Antibody substitutions against an Imm40 family immunity protein

The target is an Imm40 family immunity protein from an uncultured Bacteroides species, possibly a single domain of it.

Target sequence: MDKLDRVDEIMLRNGISLTKEGLGAWGHNRINSLIAIAKLYNLKVPILGGDVCIMDDKGKFHLTYDNWYCNRNIDESSNDYAQRSCLAAESYIRKYHIEDKQGTILFILVLDIPHRTDFYKDYYNNY

Starting antibody Fv: VH: EVQLVESGGGLVQPGGSLKLSCAASGFSLNNKWIHWVRQASGKGLEWVGRIENKLDNYATAYAASMRGRLTISRDDSKNTAFLQMNSLKSDDTAMYYCVIEHFNVFDQWGQGTLVTVSS VL: DIVMTQSPLSLSVTPGEPASISCRSSQSLDDGDTPGVLEWYLQKPGQSPQPLIYLISQRASGVPDRFSGSGSGTDFTLKIIRVEAEDAGTYYCMQRSDEASTFGQGTRLEIK

Co-folded model of the target and the binder:
Amino acid sequence: MDKLDRVDEIMLRNGISLTKEGLGAWGHNRINSLIAIAKLYNLKVPILGGDVCIMDDKGKFHLTYDNWYCNRNIDESSNDYAQRSCLAAESYIRKYHIEDKQGTILFILVLDIPHRTDFYKDYYNNY
Amino acid sequence: EVQLVESGGGLVQPGGSLKLSCAASGFSLNNKWIHWVRQASGKGLEWVGRIENKLDNYATAYAASMRGRLTISRDDSKNTAFLQMNSLKSDDTAMYYCVIEHFNVFDQWGQGTLVTVSS
Amino acid sequence: DIVMTQSPLSLSVTPGEPASISCRSSQSLDDGDTPGVLEWYLQKPGQSPQPLIYLISQRASGVPDRFSGSGSGTDFTLKIIRVEAEDAGTYYCMQRSDEASTFGQGTRLEIK
């Protein structure tokens, strides 16, 4: 199974599809996001950042406009960047709080994988 | 070889202070969260506190029963963490473990260092 | 701090039989209000604890598939399908929140 197939399995597993919203992305609750990040870390897949949204009880998607990002440092190796960016994502997601929440908190991970730019292009074009 | 070794335990009188050390070898502490867990003889595990990594600004958290009496610190250049305990009581007598958190798991535990608080 | 309560506190099981250990939290874990997660650890006699389950249901590296974790809200369960002699020891649940972690009081598993 190639690396991209493994990434697709990780993102599909227990994800809530945002394709109906035109996003072409997966949302994961906190626990499933943390599981996904641990697996991406072992695959050395960098996480560029992510967005936080809320899915209401009718399945409607609402942006919180909360996000994080982790830029690659100058002269940072791909493996070091993958490691650091996964740790940054984990730290943000474990600590994330929103008061007076009105639904399910979902995290959208934005991955740095060469053959998936169309996936993230659809996501950004619809936001 | 990956090792995590606690030191600094011993006998201390009530009201006294003690500083425990946790030295890592064979791996870097830099991106790890470091926890202290204690266990009194014949009793269960009790989380004492933690110190987070540089990314998280070395934030600390402590068990409610221990707040105000402990300070956890680290020196990443020496690959070492510390637990400063003050105002020790007899019920602080326990084995103290240094524990490394790796992606939501306490997966590396030291052998422990014994602290005995007795007159 | 979140209080974790285990049941039973002691369990004696014939080899090959199932075992089930319950863990309850004083408030809900990771239901959107509390960013806590639930883990299980085994301490064998004379040893440091070792991880079994993290993130409620994920087996730690090297843990046999006879171990499984489940639960949500305040109620969590560790199950062993067929207990083996090497499973003897004390089992702890632990919650991890952004401020503090707490262990349950432990469940001693003996093999008949």
């Amino acid at each position: 199974m190639d690396k991209l197939d493994r990434v697709d399995e990780i993102m599909l597993r227990n994800g809530i599809s945002l394709t109906k919203e035109g996003l072409g992305a997966w949302g994961h609750n906190r626990i499933n996001s943390l599981i996904a990040i641990a697996k991406l870390y072992n695959l050395k897949v960098p996480i560029l950042g992510g967005d936080v949204c809320i899915m209401d009880d009718k399945g409607k998607f609402h942006l919180t406009y909360d996000n994080w990002y982790c830029n690659r440092n100058i002269d940072e190796s791909s493996n070091d960047y993958a490691q650091r960016s996964c740790l940054a994502a984990e730290s943000y997601i474990r600590k994330y709080h929103i008061e007076d929440k009105q639904g399910t908190i979902l995290f959208i991970l934005v991955l740095d994988i060469p053959h998936r730019t169309d996936f993230y292009k659809d996501y950004y074009n619809n936001y | 070889e990956v090792q995590l070794v606690e030191s600094g335990g011993g006998l201390v009188q009530p009201g006294g202070s003690l500083k425990l050390s946790c030295a890592a070898s064979g791996f870097s502490l830099n991106n790890k969260w470091i926890h202290w867990v204690r266990q009194a003889s014949g009793k269960g595990l009790e989380w004492v506190g933690r110190i987070e990594n540089k990314l998280d600004n070395y934030a600390t958290a402590y068990a409610a029963s221990m707040r105000g009496r402990l300070t956890i610190s680290r020196d990443d250049s020496k690959n070492t963490a510390f637990l400063q305990m003050n105002s020790l009581k007899s019920d602080d007598t326990a084995m103290y473990y240094c524990v490394i958190e790796h992606f939501n798991v306490f997966d590396q535990w030291g052998q422990g260092t014994l602290v005995t608080v007795s007159s | 701090d979140i209080v974790m309560t285990q049941s039973p506190l002691s369990l004696s099981v014939t080899p090959g039989e199932p075992a089930s250990i319950s863990c309850r939290s004083s408030q809900s874990l990771d239901d959107g209000d509390t960013p806590g997660v639930l883990e299980w650890y085994l301490q064998k006699p004379g040893q440091s604890p070792q991880p079994l389950i993290y993130l409620i249901s994920q087996r730690a590296s090297g843990v046999p598939d006879r171990f499984s974790g489940s639960g949500s809200g305040t109620d969590f369960t560790l199950k062993i399908i067929r207990v083996e002699a090497e499973d003897a020891g004390t089992y702890y649940c632990m919650q991890r929140s952004d401020e503090a972690s707490t262990f349950g009081q432990g469940t001693r598993l003996e093999i008949k």

The site spans two helical stretches, Arg30 to Tyr41 and Leu87 to Lys95, and a loop running into a strand at Ile105. Antibody residues are marked VH or VL and numbered sequentially along each chain; unmarked residues belong to the target. Each mutant is made from, and compared with, the best design so far, called the template. All structures and effects on binding come from computation, not experiment.

1. Q: What do VH p.Asn104His, VL p.Asp33Tyr and VL p.Pro35Tyr do together? A: Predicted binding is stronger, and this mutant becomes the template. VH His104 keeps the hydrogen bond to Glu90 and adds packing on Leu34, Glu90 and Arg94. VL residue 33, formerly just brushing His97, packs on Lys101, Gly103 and Ile105 and makes backbone-mediated hydrogen bonds with Arg30 and Gly103. VL Tyr35 trades proline's His97 contact for Leu34 and Arg94, retaining Arg30. The larger rings probably cover more surface, though none can be credited alone.

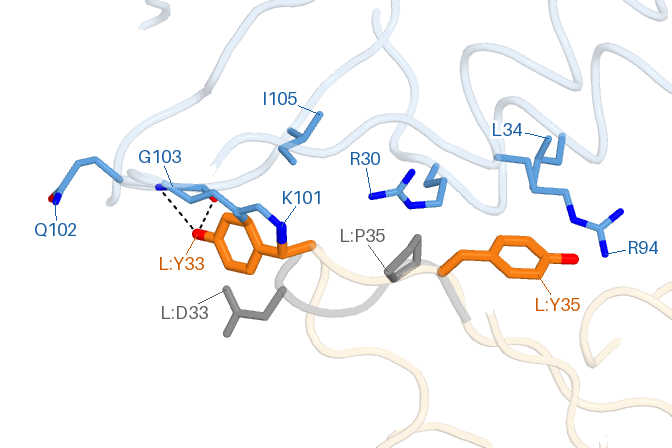
VL p.Asp33Tyr and VL p.Pro35Tyr near Arg30, Leu34, Arg94 and Lys101, with old side chains gray, new ones orange and target residues blue. Each close-up shows one of several predicted models, with close polar atoms joined by dashes; the text goes by what most predictions agree on, which may be fewer bonds.

2. Q: How does the template respond to VH p.His104Asp, VL p.Tyr33Glu and VL p.Leu55Tyr? A: With a large predicted loss. The mutant cannot be placed reliably, so its contacts are unknown. An acid near Glu90 might be repelled, and tyrosine might crowd Leu34 and Ile35, where VL Leu55 packs, but both are guesses.

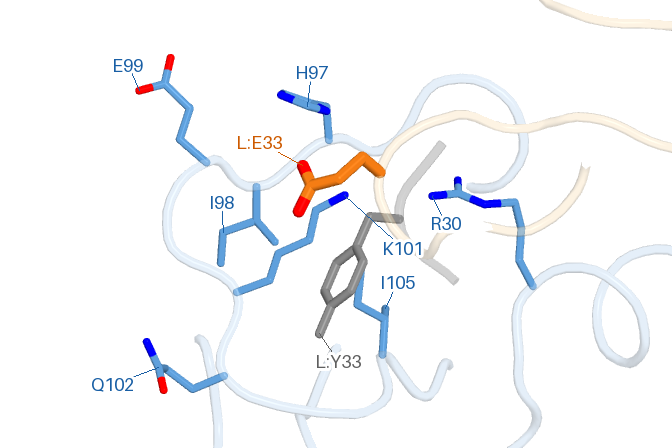
VL p.Tyr33Glu laid onto the earlier design's pose, near Arg30, His97 and Lys101.

3. Q: What follows from VH p.His102Phe with VH p.Phe103Leu? A: Predicted binding is improved, and both are carried forward. VH Phe102 keeps histidine's contact with Tyr41 and adds Leu87. VH Leu103 packs only on Tyr41, whereas phenylalanine also reached Ile37, Ala38, Cys86, Leu87 and Glu90. The pair may fit this largely nonpolar patch more comfortably, but the contacts alone do not explain the gain.

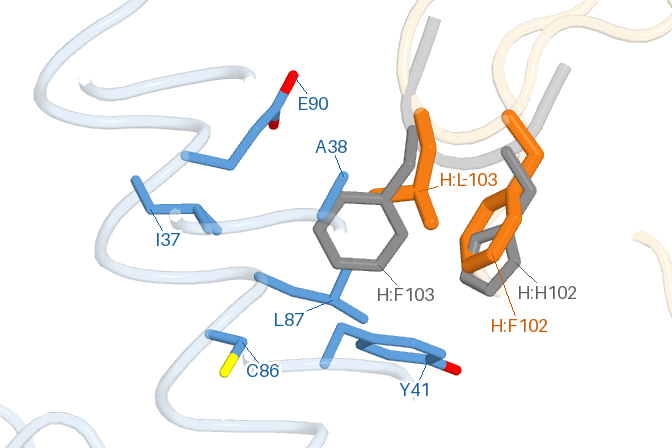
VH p.His102Phe and VH p.Phe103Leu beside Ala38, Tyr41, Leu87 and Glu90.

4. Q: What is the effect of VH p.Phe102Tyr? A: Predicted binding is weaker. The ring still packs on Tyr41 and Leu87 and now hydrogen-bonds to Tyr41. Only a hydroxyl is added, so the bond presumably fails to repay the cost of taking that polar group out of water.

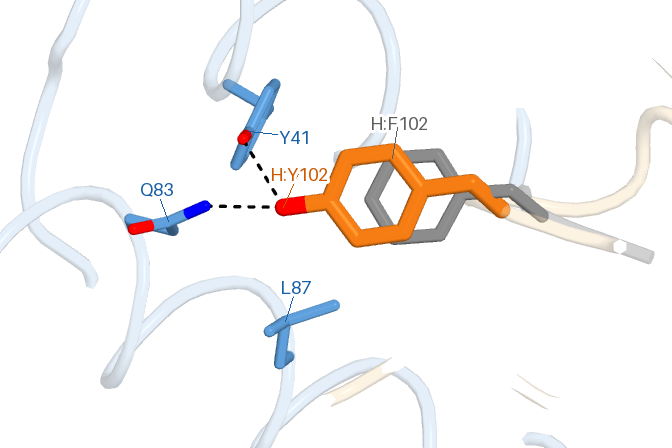
VH p.Phe102Tyr beside Tyr41, Gln83 and Leu87.

5. Q: How do VH p.Leu55Gln and VL p.Gly32Arg fare? A: Predicted binding is sharply reduced. VH residue 55 shifts from Leu87 and Ser91 to Ala88. Where glycine grazed Arg30 and Ile105, VL Arg32 brings a positive charge close to Lys101. Repulsion may unsettle this loop, as VL Tyr33 loses its bond to Gly103 and VL Tyr35 leaves Arg30 and Leu34 while picking up Lys95.

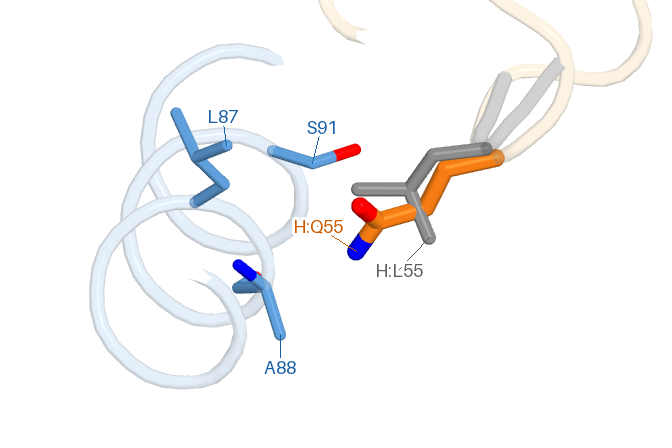
VH p.Leu55Gln near Leu87, Ala88 and Ser91.

6. Q: What does VL p.Arg96Glu do on its own? A: It gives a predicted gain and joins the template. The old arginine sat close to the like-charged Arg94, and glutamate forms a salt bridge with it. Turning repulsion into attraction apparently outweighs the loss of a salt bridge between VH Asp56 and Lys95.

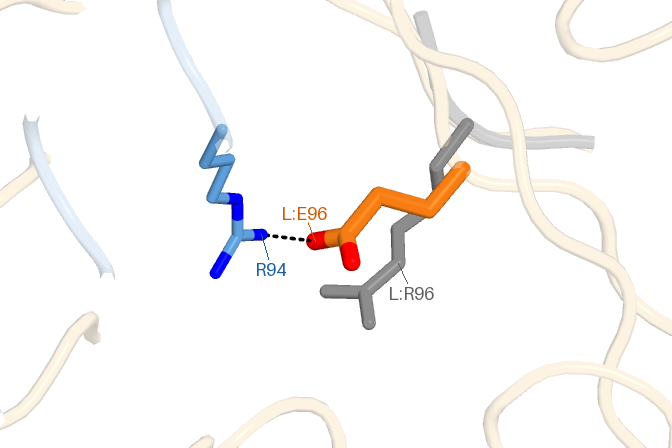
VL p.Arg96Glu facing Arg94.

7. Q: What about VL p.Gly32Thr, VL p.Ser57Thr and VL p.Glu96Lys? A: Predicted binding is much weaker. VL Thr32 skims more of the target loop than glycine without packing firmly, and VL residue 57 still only grazes Ile35. VL Lys96 has no lasting contact, and VL Tyr35 leaves Leu34. Losing the Arg94 salt bridge is a likely contributor.

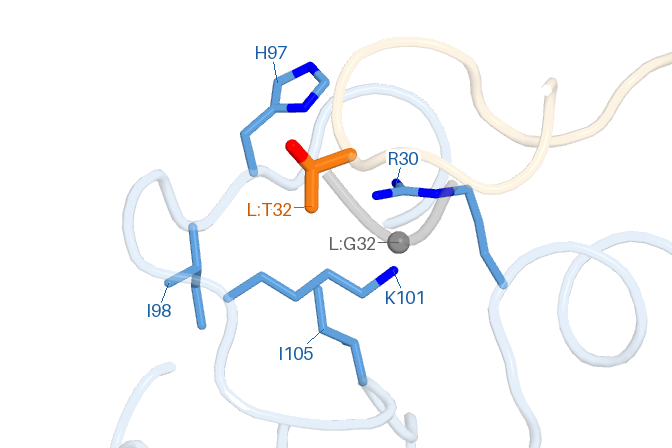
VL p.Gly32Thr near Arg30, His97, Ile98 and Lys101.

8. Q: What happens with VL p.Asp30Glu and VL p.Glu96Pro? A: There is a large predicted loss. VL residue 30 gives up a faint contact with Ile31, and VL Pro96 cannot form the Arg94 salt bridge. VL Tyr33 also leaves Lys101 and VL Tyr35 leaves Leu34, suggesting that the effects spread beyond the substituted residues.

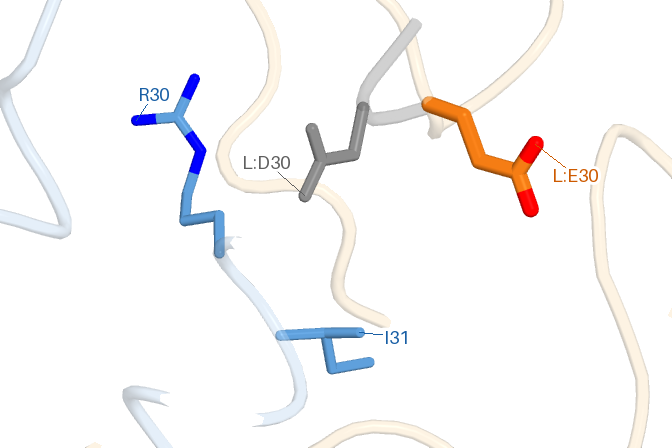
VL p.Asp30Glu near Arg30 and Ile31.

9. Q: How do VH p.Leu55Ile and VL p.Asp31Tyr compare with the template? A: Predicted binding is reduced. VH Ile55 packs on Leu87 instead of Ser91, and VL Tyr31 loses aspartate's light touch on Lys101. VL Val37 and VL Ile56 gain Ile31, but this apparently does not offset VL Tyr33 leaving Lys101 and VL Tyr35 leaving Leu34 and Arg94.

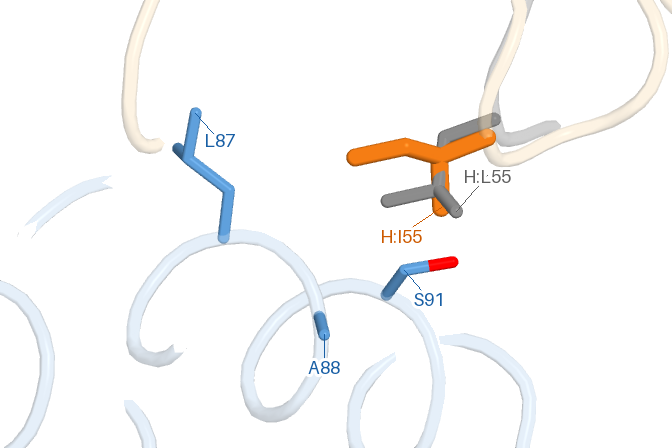
VH p.Leu55Ile near Leu87, Ala88 and Ser91.

10. Q: What comes of VH p.Phe102His, VL p.Tyr35Gly and VL p.Glu96Gln? A: A large predicted loss results. VH His102 keeps the packing and adds a hydrogen bond to Tyr41. Without a side chain, VL Gly35 scarcely reaches Arg30, Leu34 and Arg94, and neutral VL Gln96 reduces the salt bridge to a glancing contact. Giving up both ring and charge around Arg94 probably outweighs the scattered new contacts elsewhere.

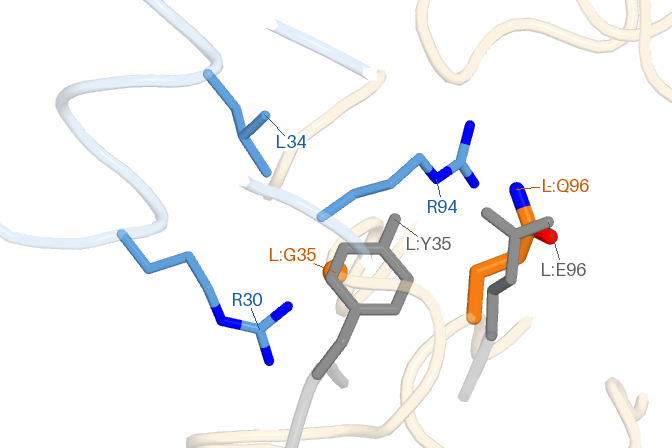
VL p.Tyr35Gly and VL p.Glu96Gln near Arg30, Leu34 and Arg94.

11. Q: What do VH p.His104Ser, VL p.Tyr33Gln and VL p.Tyr35Phe bring? A: Predicted binding is stronger, making this the template. VH Ser104 exchanges histidine's packing and Glu90 bond for a hydrogen bond to Arg94. VL Tyr33 had by now only packed on Lys101, whereas VL Gln33 makes backbone-mediated bonds with Arg30 and Gly103. VL Phe35 retains Arg30, Leu34 and Arg94, so the hydroxyl seems dispensable. VH Leu103 also gains Ala38, and VL Val37 gains Ile31. The three substitutions' shares cannot be separated.

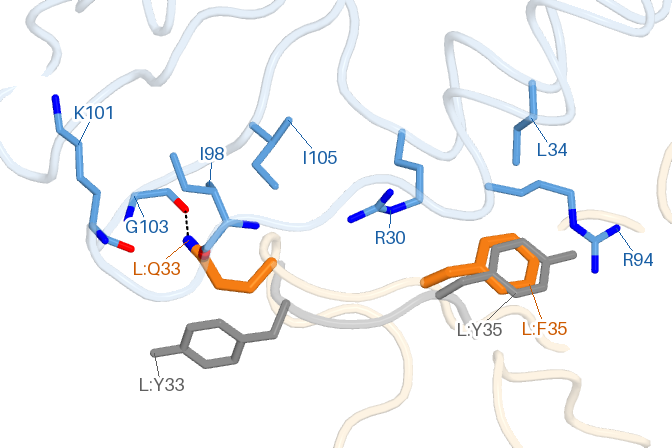
VL p.Tyr33Gln and VL p.Tyr35Phe near Arg30, Leu34, Arg94 and Gly103.

12. Q: What is the result of VL p.Phe35Ile, VL p.Leu55Pro and VL p.Glu96Arg? A: Predicted binding is greatly reduced. VL Ile35 packs on Arg30 and His97, missing Leu34 and Arg94. VL Pro55 keeps Ile35 but swaps Leu34 for Ile31. VL Arg96 replaces the salt bridge with a like charge beside Arg94. Uncovering Leu34 and restoring the repulsion may both contribute.

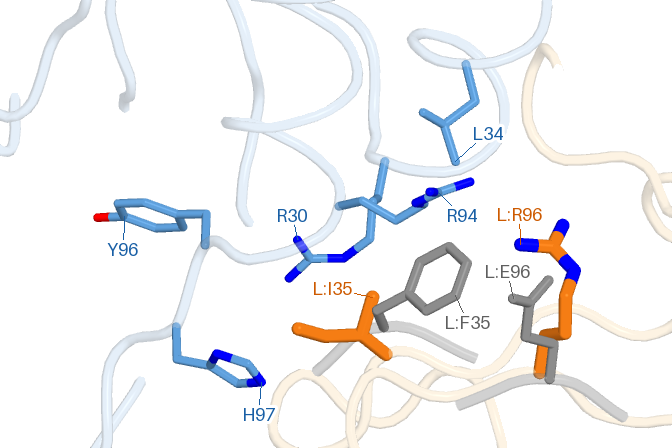
VL p.Phe35Ile and VL p.Glu96Arg near Arg30, Leu34, Arg94 and His97.

13. Q: How do VH p.Leu55Tyr, VL p.Tyr54Arg and VL p.Glu96Asp perform? A: Predicted binding is far weaker. VH Tyr55 packs on Arg84 instead of Ser91, while VL framework residue 54 still just brushes Ala38. VL Asp96 keeps the Arg94 salt bridge and adds a backbone hydrogen bond. New salt bridges reach Lys95 and Arg30, though VL Gln33 loses its Arg30 bond and VL Val37 leaves Ile31. These mixed changes do not account for so large a loss.

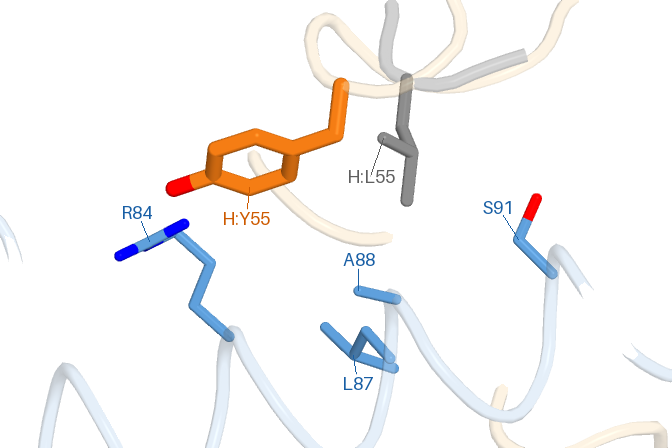
VH p.Leu55Tyr near Arg84, Leu87, Ala88 and Ser91.

14. Q: What do VH p.Leu55Gly and VL p.Gly36Ala change? A: They cause a large predicted loss. VH Gly55 has no side chain to rest on Ser91, and VL Ala36 loses glycine's faint contact with Ile31. So little changes at the interface that altered loop conformations may also matter.

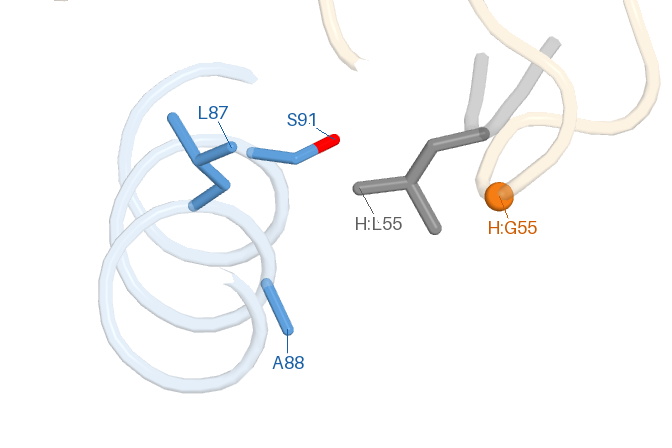
VH p.Leu55Gly near Leu87, Ala88 and Ser91.

15. Q: What follows from VH p.Leu103Val, VL p.Gly32Asp and VL p.Thr34Gln? A: Predicted binding is weaker. VH Val103 still packs on Ala38 and Tyr41, and VL Gln34 loses threonine's marginal contacts with Arg30 and His97. VL Asp32 forms salt bridges with Arg30 and Lys101 but gives up glycine's backbone-to-backbone bond with Ile105. VL Gln33 also loses its Arg30 bond, and VH Leu55 moves from Ser91 to Ala88. The new charge pairs may not compensate for these changes.

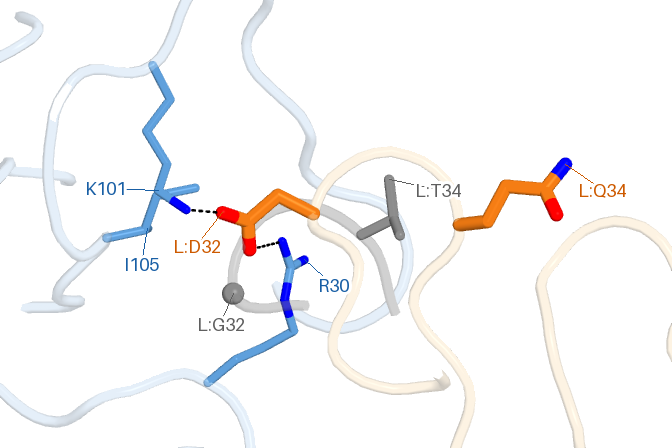
VL p.Gly32Asp and VL p.Thr34Gln near Arg30, Lys101 and Ile105, with the old binder laid onto the new pose.

The best design is mutant 11, with a confidently modelled interface and much stronger predicted binding than the start. It carries VH p.His102Phe, VH p.Phe103Leu, VH p.Asn104Ser, VL p.Asp33Gln, VL p.Pro35Phe and VL p.Arg96Glu.

Final sequence: VH: EVQLVESGGGLVQPGGSLKLSCAASGFSLNNKWIHWVRQASGKGLEWVGRIENKLDNYATAYAASMRGRLTISRDDSKNTAFLQMNSLKSDDTAMYYCVIEFLSVFDQWGQGTLVTVSS VL: DIVMTQSPLSLSVTPGEPASISCRSSQSLDDGQTFGVLEWYLQKPGQSPQPLIYLISQRASGVPDRFSGSGSGTDFTLKIIRVEAEDAGTYYCMQESDEASTFGQGTRLEIK

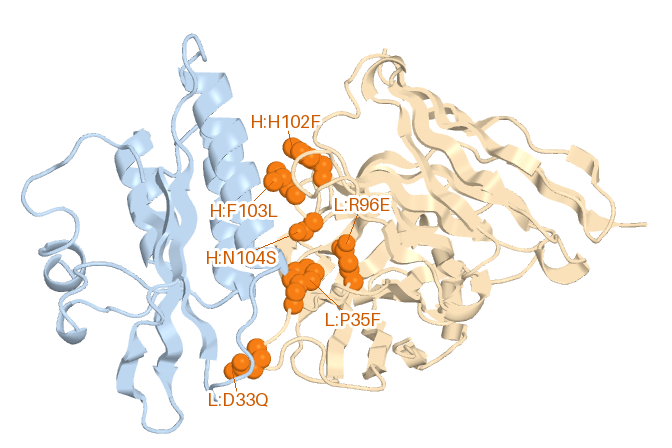
The final complex, with the target pale blue, the binder pale orange and side chains that differ from the start as orange spheres.

What, then, does this target want from a binder? The predictions favor acidic and hydrogen-bonding partners for Arg94: VL Glu96, VH Glu101 and VH Ser104. Beside them, VH Trp33 packs on Arg94 and Lys95, and VH Glu52 pairs with Lys95. They favor nonpolar side chains on the helices: VH Phe102 and VH Leu103 around Ala38, Tyr41 and Leu87, an aromatic ring at VL 35 across Arg30, Leu34 and Arg94, and VL Leu55 on Leu34 and Ile35. At the target's loop and strand, VL Gly32 and VL Gln33 supply backbone-mediated hydrogen bonds.

The predictions disfavor a positive charge facing Arg94 and a hydroxyl on the VH 102 ring, the two lessons isolated by single substitutions. They also lean toward keeping VH Leu55 and VL Gly32, although these are only ever replaced alongside other residues. An extra hydrogen bond or salt bridge does not by itself guarantee a predicted gain.